# Tuning a minibinder against a Bacteroidales GIN domain protein

The target, a GIN domain-containing protein from Bacteroidales (possibly one domain of it): MLISNSRYVTNKTLKDVSSSGSGDFTVNGNLNASDGFSVRSSGSSDFRCGVIKADSKDVTVSTSGSGDIELAGVEAYVFMVHISGSADVDCGTAKTKICSIDIKGSGDVKICGSTESVNFSIAGSGDIDAGDFKAESGKASVAGSGDIRCHVERLSDRVRGSGDIHNKY

The starting 70-residue minibinder: MELPITITGGIEHRVTFPDPVEYDADEDLVLIRLTPSDSEPVVIREGGRLRLVSVERDDDGNTTLTFRPR

Backbone model:
């Protein structure tokens, strides 16, 4: 027995969030992002969310400034993190096929879980804590004083400056 | 049944949904439903310090709500 009383579209939720200034944006639950999801924080705006479930779609997290991003987890095909500034991003537990983390500045990223392929890039003094984030292959690059802790089977790495890359594989 | 979103402070918050949305807004609450049969509506609380200043659709059919200070 079915009850129908309206036109039907896909059961999709939030696709994009952009915040500026010094506010907070909190999603109090898990996000079903069947069309992908991206968030951009600038200034000191914080973003918090449960698990972002994008399945075979992409998730992008960007922060330019000092606002922090905190996720309980990410399930996506491609997961990208961009930091330009001093913000911290905690990705929680991620399950992806491709993951790319790019830090320009002094912000930090923490991530757990697994992916097939990863790219870590730091320009500055920020750190990546990915020792509990297992990847089959990847690249890691540090220009400056930042550190990367990772767990990559086949890693190509490069350091220019005082930083360090520690691969626990 | 709902995805609670809390927004406080800031200068601008832009929130984009796929497809057209129906919404009901007052001083501190915006209820958003993706029409027609949205099984998980979104509830946005902005605490009275922000107001919904625009609702726009783009050429791809996405709907963006913009919140700014009062």

The site centered on two target strands, K15 to S20 and D24 to V27, and their neighboring loops. The binder's first two strands paired with them through backbone hydrogen bonds, while its side chains packed around target L14 and F25.

Every effect below comes from a computer's assessment of a modelled interface, so neither structures nor outcomes were measured. Each candidate was built on the parent sequence, the best design so far, and its substitutions were kept only if it ranked higher.

## Candidate 1

I5->M/E12->D changed both pairing strands. I5 had packed against target L14, F25 and V27, and E12 shared a backbone bond with target S20. Basically, the pair pushed predicted binding sharply downward. No reliable pose emerged, perhaps because flexible methionine fitted that hydrophobic patch less well than branched isoleucine.

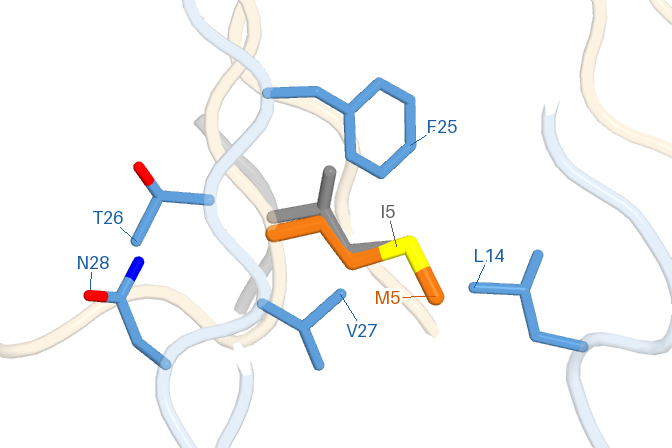
I5->M (old side chain gray, new orange) overlaid on the parent pose, with target L14, F25 and V27 in blue. Here and below, any dashes link polar atoms that lie close in one sampled model; the text counts only contacts that most of the models share.

## Candidate 2

L3->F/I5->R/E12->D revisited those positions and added L3, which lay against target V27 and G29. As far as predicted binding went, the trio was highly detrimental. The binder could not be placed with confidence, and arginine's charge amid hydrophobic side chains was a likely contributor.

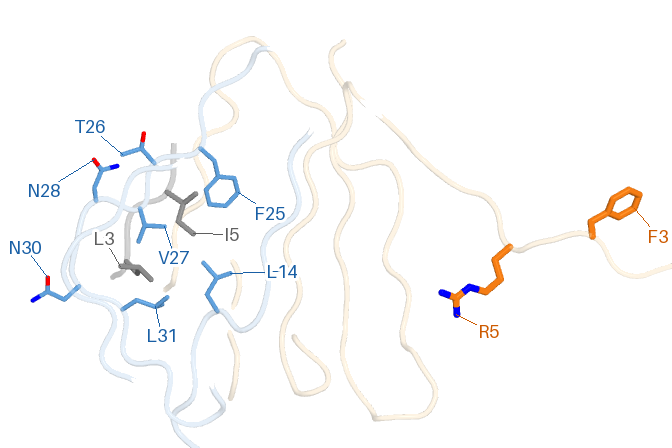
L3->F and I5->R overlaid on the parent pose, near target L14, F25 and V27.

## Candidate 3

In I7->S/L34->F/N62->D, I7 had rested on target F25, L34 on target K12, and N62 had grazed target K15. The variant looked like a far worse binder than the parent sequence in the model. Its pose was uncertain, possibly because small, polar serine could not cover F25.

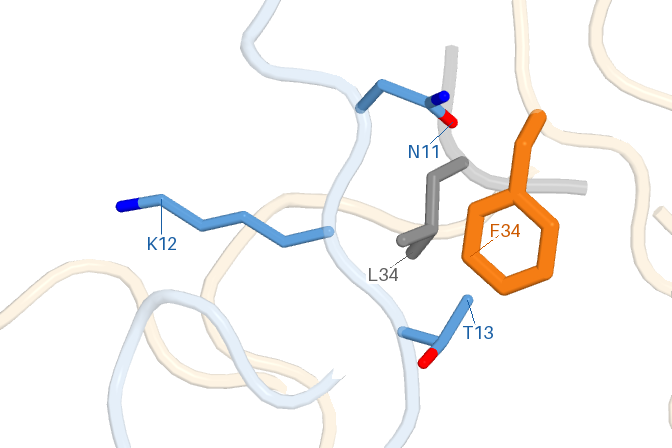
L34->F overlaid on the parent pose, beside target N11, K12 and T13.

## Candidate 4

L3->Q/H13->Y replaced the leucine on target V27 and a histidine that hydrogen-bonded to target S19 and packed against S19 and G23. Predicted binding fell steeply, and no dependable pose remained. Glutamine may have been too polar for its spot, or tyrosine too large.

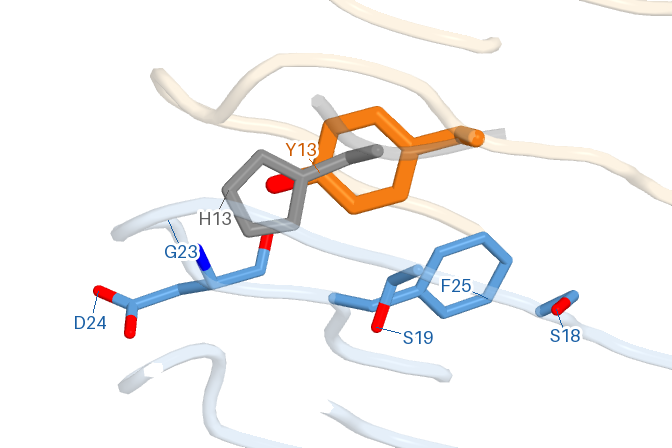
H13->Y near target S19, G23 and F25.

## Candidate 5

I7->Q/R14->Q altered the contact with target F25 and the residue whose backbone paired with target S18. For predicted binding, this was very harmful, and the model settled on no pose. Since glutamine can make the same backbone bonds as arginine, losing the hydrophobic I7 seemed the likelier cause.

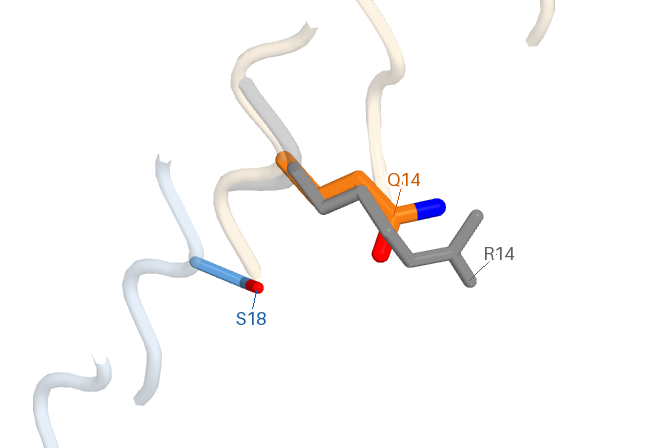
R14->Q beside target S18.

## Candidate 6

In P4->E/D38->S/G47->K, only P4 had held a steady contact, packing and hydrogen-bonding with target N28. The variant looked like a better binder in the model and became the parent sequence.

E4 kept those contacts, S38 brushed target Y8, and K47 stayed off the interface. L34 moved from target K12 to T13, while L3 lost target G29 and I5 lost target V27. Replacing proline, which lacks a backbone NH, may have favored a regular strand, though no substitution was tested alone.

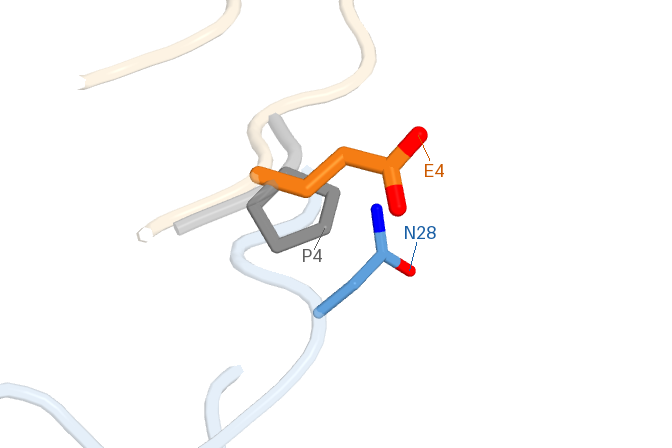
P4->E beside target N28.

## Candidate 7

E4->Y/E12->K removed two acidic residues, whose backbones paired with target N28 and S20 respectively. Basically, this drove predicted binding far down. Both pairings survived, but the pose shifted, Y4 lost its other contacts with N28, and binder T6 lost its bond to that residue. The bulky ring may have unsettled this end of the strand.

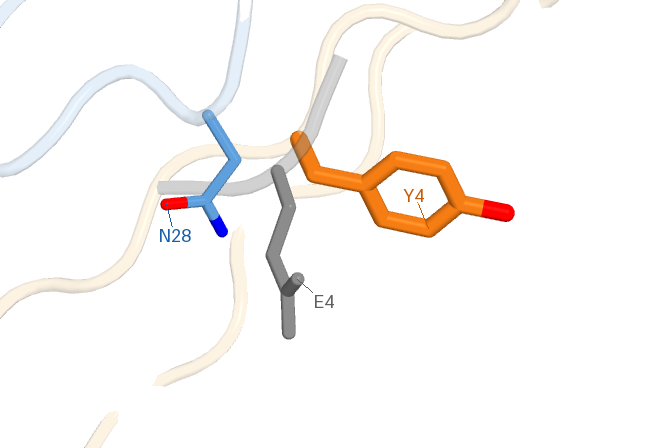
E4->Y beside target N28.

## Candidate 8

In L3->F/R14->I/F17->Y, L3 now lay on target L31, R14 paired with target S18, and F17 packed against target T13 and L14. As far as predicted binding went, the set was detrimental. F3 added target T13 and V27, I14 and Y17 kept the old contacts, and binder D19 gained a salt bridge to target K12. L34 left target T13, but the contacts did not clearly explain the decline.

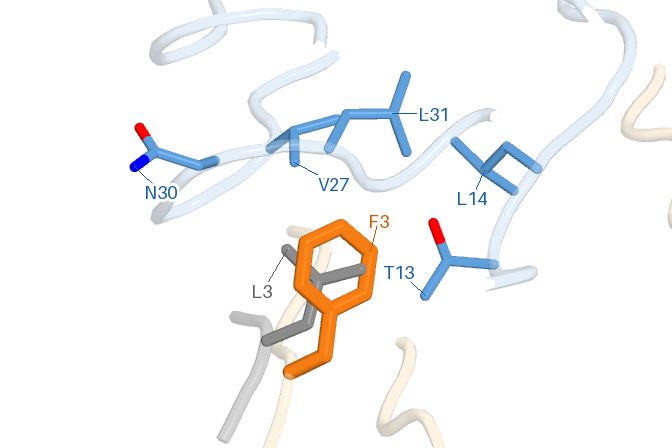
L3->F among target T13, V27 and L31.

## Candidate 9

L3->F/I11->V/E12->D changed the leucine on target L31 and two residues paired with target S20, with I11 also touching target G21. The modelled variant looked much weaker than the parent sequence. F3 reached target N11, L14 and V27 as well, and the S20 bonds held, while binder P18 lost target K12. Valine and aspartate may have offered too little side chain, but that was only a guess.

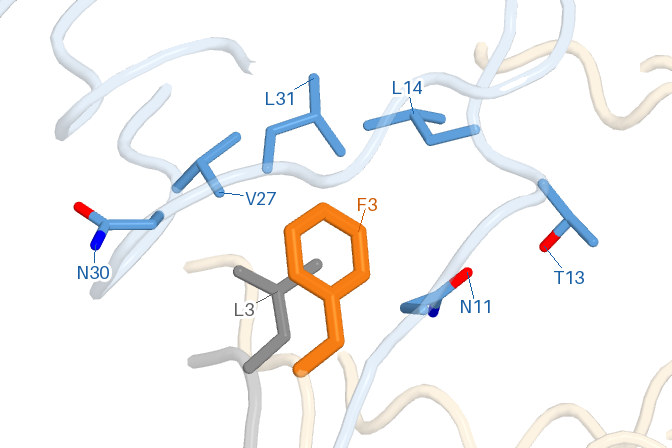
L3->F among target N11, L14, V27 and L31.

## Candidate 10

In L34->P/V42->W/N62->E, L34 had packed on target T13, V42 had skimmed it, and N62 had hydrogen-bonded to target K15. Together they pushed predicted binding downward. W42 covered target T13 and L14, and E62 formed a salt bridge with K15, but P34 made only glancing contact and binder F17 lost T13. Proline may have disrupted its strand, or tryptophan crowded F17.

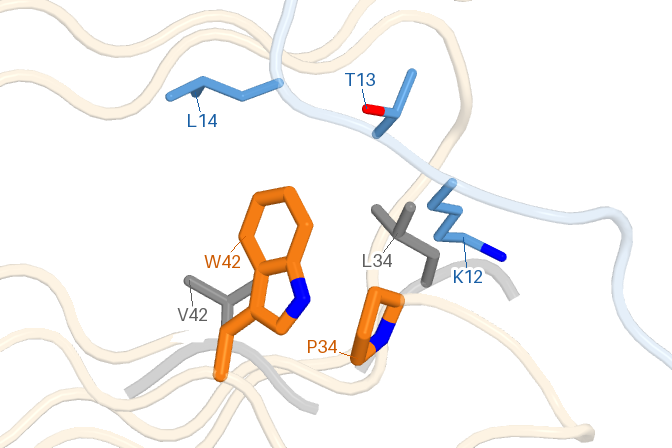
L34->P and V42->W near target K12, T13 and L14, with the parent overlaid on the new pose.

## Candidate 11

I5->A/G9->I/S37->A changed the isoleucine on target F25, a loop glycine grazing target G23, and a serine without steady contact. The predicted effect on binding was severely detrimental, with no trustworthy pose. Alanine probably left a gap over F25, and isoleucine may have strained the loop.

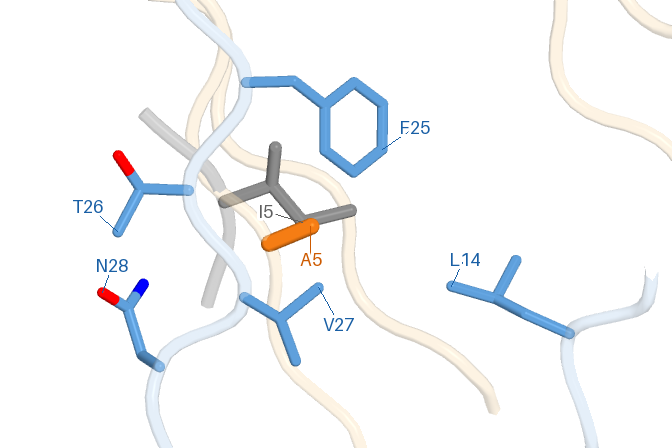
I5->A overlaid near target L14, F25 and V27.

## Candidate 12

In I7->L/G10->L/E40->S, I7 had packed on target F25, G10 had skimmed target S20 to G23, and E40 had brushed target N11. The variant looked like a far poorer binder in the model, which could not position it reliably. Position 7 may need isoleucine's shape, or the close-fitting loop may need glycine.

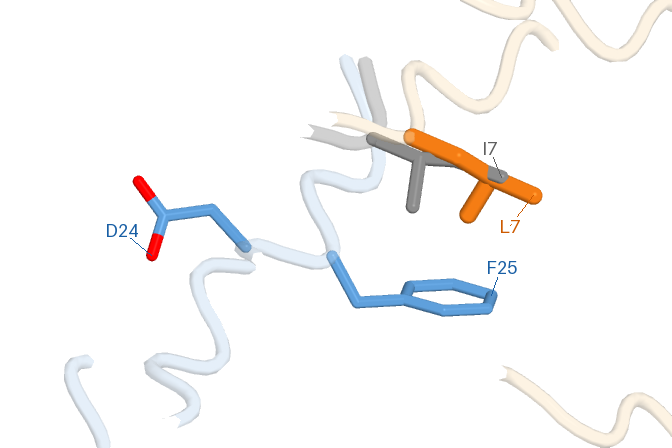
I7->L near target D24 and F25.

## Candidate 13

L3->V/E12->L/E40->L replaced residues contacting target L31, S20 and, faintly, N11. Basically, predicted binding dropped a long way. V3 touched target T13 instead of L31, L12 kept its backbone bond, and L40 made no steady contact. Valine may have been too short, or leucine a poor replacement for polar E12.

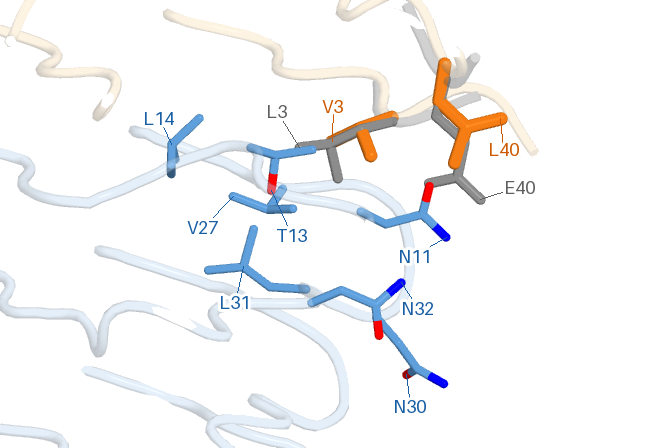
L3->V and E40->L near target N11, T13 and L31.

## Candidate 14

P36->W/E46->I changed a loop residue and a strand residue, neither in steady contact with the target. For predicted binding, the pair was beneficial, and both entered the parent sequence. W36 only brushed target N5 and R7, I46 stayed clear, and binder E4 lost one bond to target N28. The contacts did not account for the gain, though isoleucine might have steadied the binder's own strand.

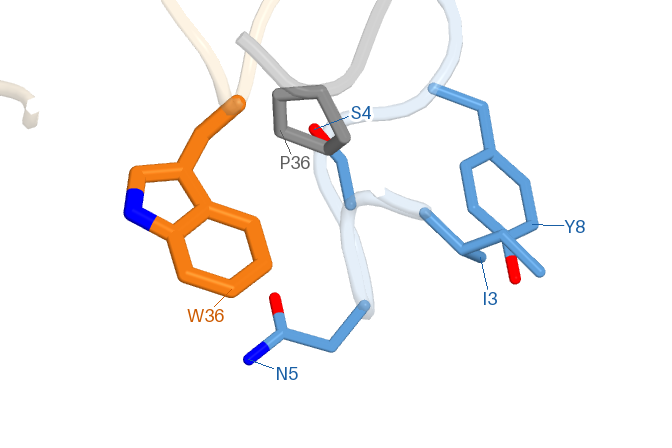
P36->W near target N5 and Y8.

## Candidate 15

In I11->L/I32->V/N62->E, I11 had contacted target S20 and G21, I32 had no steady contact, and N62 barely reached target K15. The modelled variant looked stronger than the parent sequence and replaced it.

L11 kept the old contacts, V32 stayed off the interface, and E62 formed a salt bridge with K15. Binder L3 traded target L31 for T13 and V27, and E4 regained its bond to target N28. The charge pair plausibly helped, although it had not rescued candidate 10.

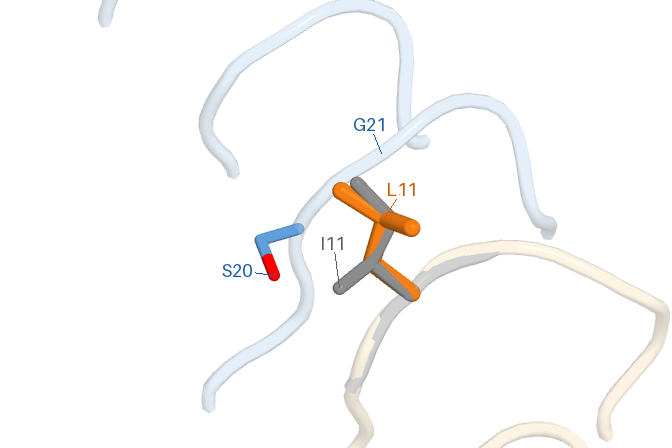
I11->L beside target S20 and G21.

## Candidate 16

In L3->I/G9->H/V15->Y, L3 had lain on target T13 and V27, G9 near target G23, and V15 on target F25. These pushed predicted binding sharply downward and left no credible pose. Tyrosine may have overfilled the space by F25, or the loop may have missed its glycine.

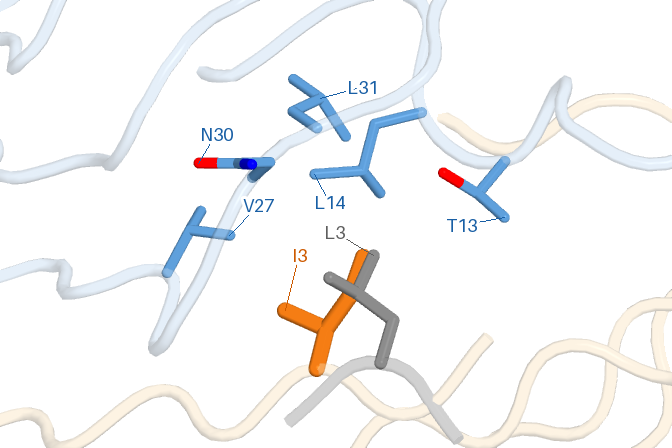
L3->I overlaid on the parent pose, near target T13, V27 and L31.

## Candidate 17

In H13->N/W36->Q/E40->Y, H13 had hydrogen-bonded to target S19 and packed on F25, W36 had no steady contact, and E40 had grazed target T13. As far as predicted binding went, the set was about neutral, and the parent sequence stayed. N13 kept the S19 bond but lost F25, while Q36 and Y40 made no steady contact. A compact hydrogen-bonding side chain seemed to suffice at position 13.

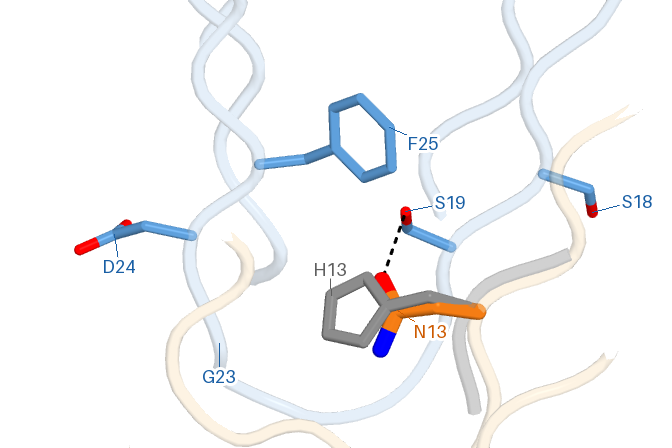
H13->N near target S19 and F25.

## Candidate 18

E4->Q/I7->T/E12->L altered residues contacting target N28, F25 and S20 respectively. The variant looked like a far worse binder than the parent sequence in the model. The first strand slipped by two residues: Q4 paired with target T26 in place of binder T6, L3 took over target F25, and T7 barely reached target G23. Losing I7 may have removed the anchor that kept the strand in register.

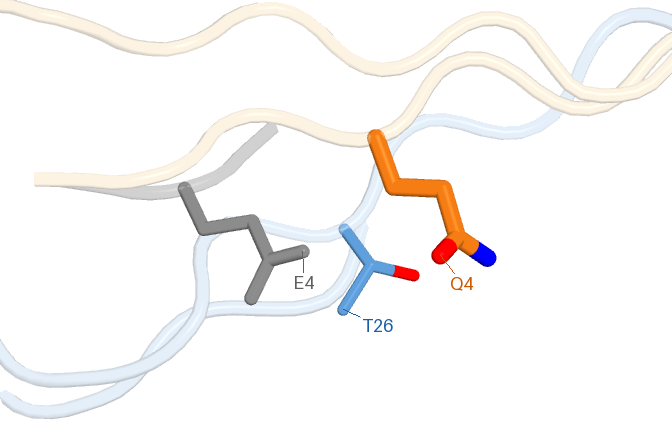
E4->Q beside target T26, with the parent overlaid on the new pose.

## What the target wants

Candidate 15 was best overall, with a confidently modelled interface and far better predicted binding than the start. It carried P4->E/I11->L/I32->V/P36->W/D38->S/E46->I/G47->K/N62->E.

Its sequence: MELEITITGGLEHRVTFPDPVEYDADEDLVLVRLTWSSSEPVVIRIKGRLRLVSVERDDDGETTLTFRPR

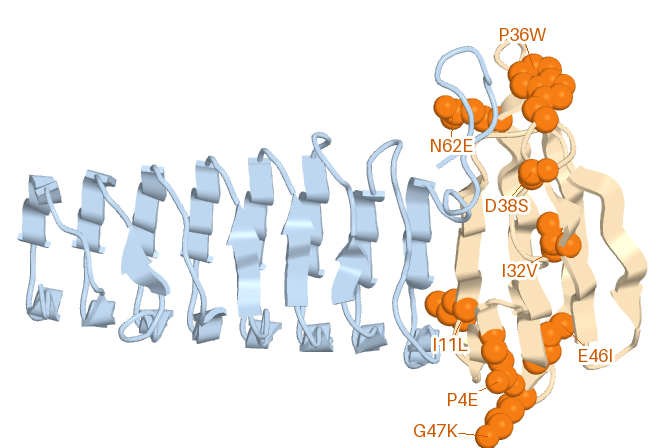
The final complex, with the target pale blue, the binder pale orange and the substituted side chains as orange spheres.

The predictions favored two strands held in register: binder E4, T6 and T8 paired with target N28, T26 and D24, and binder L11, E12, R14 and T16 with target S20, S18, D16 and K15. Hydrophobic side chains filled in around them, with I5, I7 and V15 on target F25, L3 on T13 and V27, and F17 on T13 and L14. Position 13 suited histidine or asparagine bonded to target S19, and acidic D19 and E62 complemented target K12 and K15.

The predictions argued against replacing I5 or I7, even conservatively, or adding side chains at G9 and G10. Every candidate that altered L3 or E12 also fared worse. Because substitutions always came in groups, these were patterns rather than isolated effects, but they favored preserving the paired strands and their hydrophobic core while varying the periphery.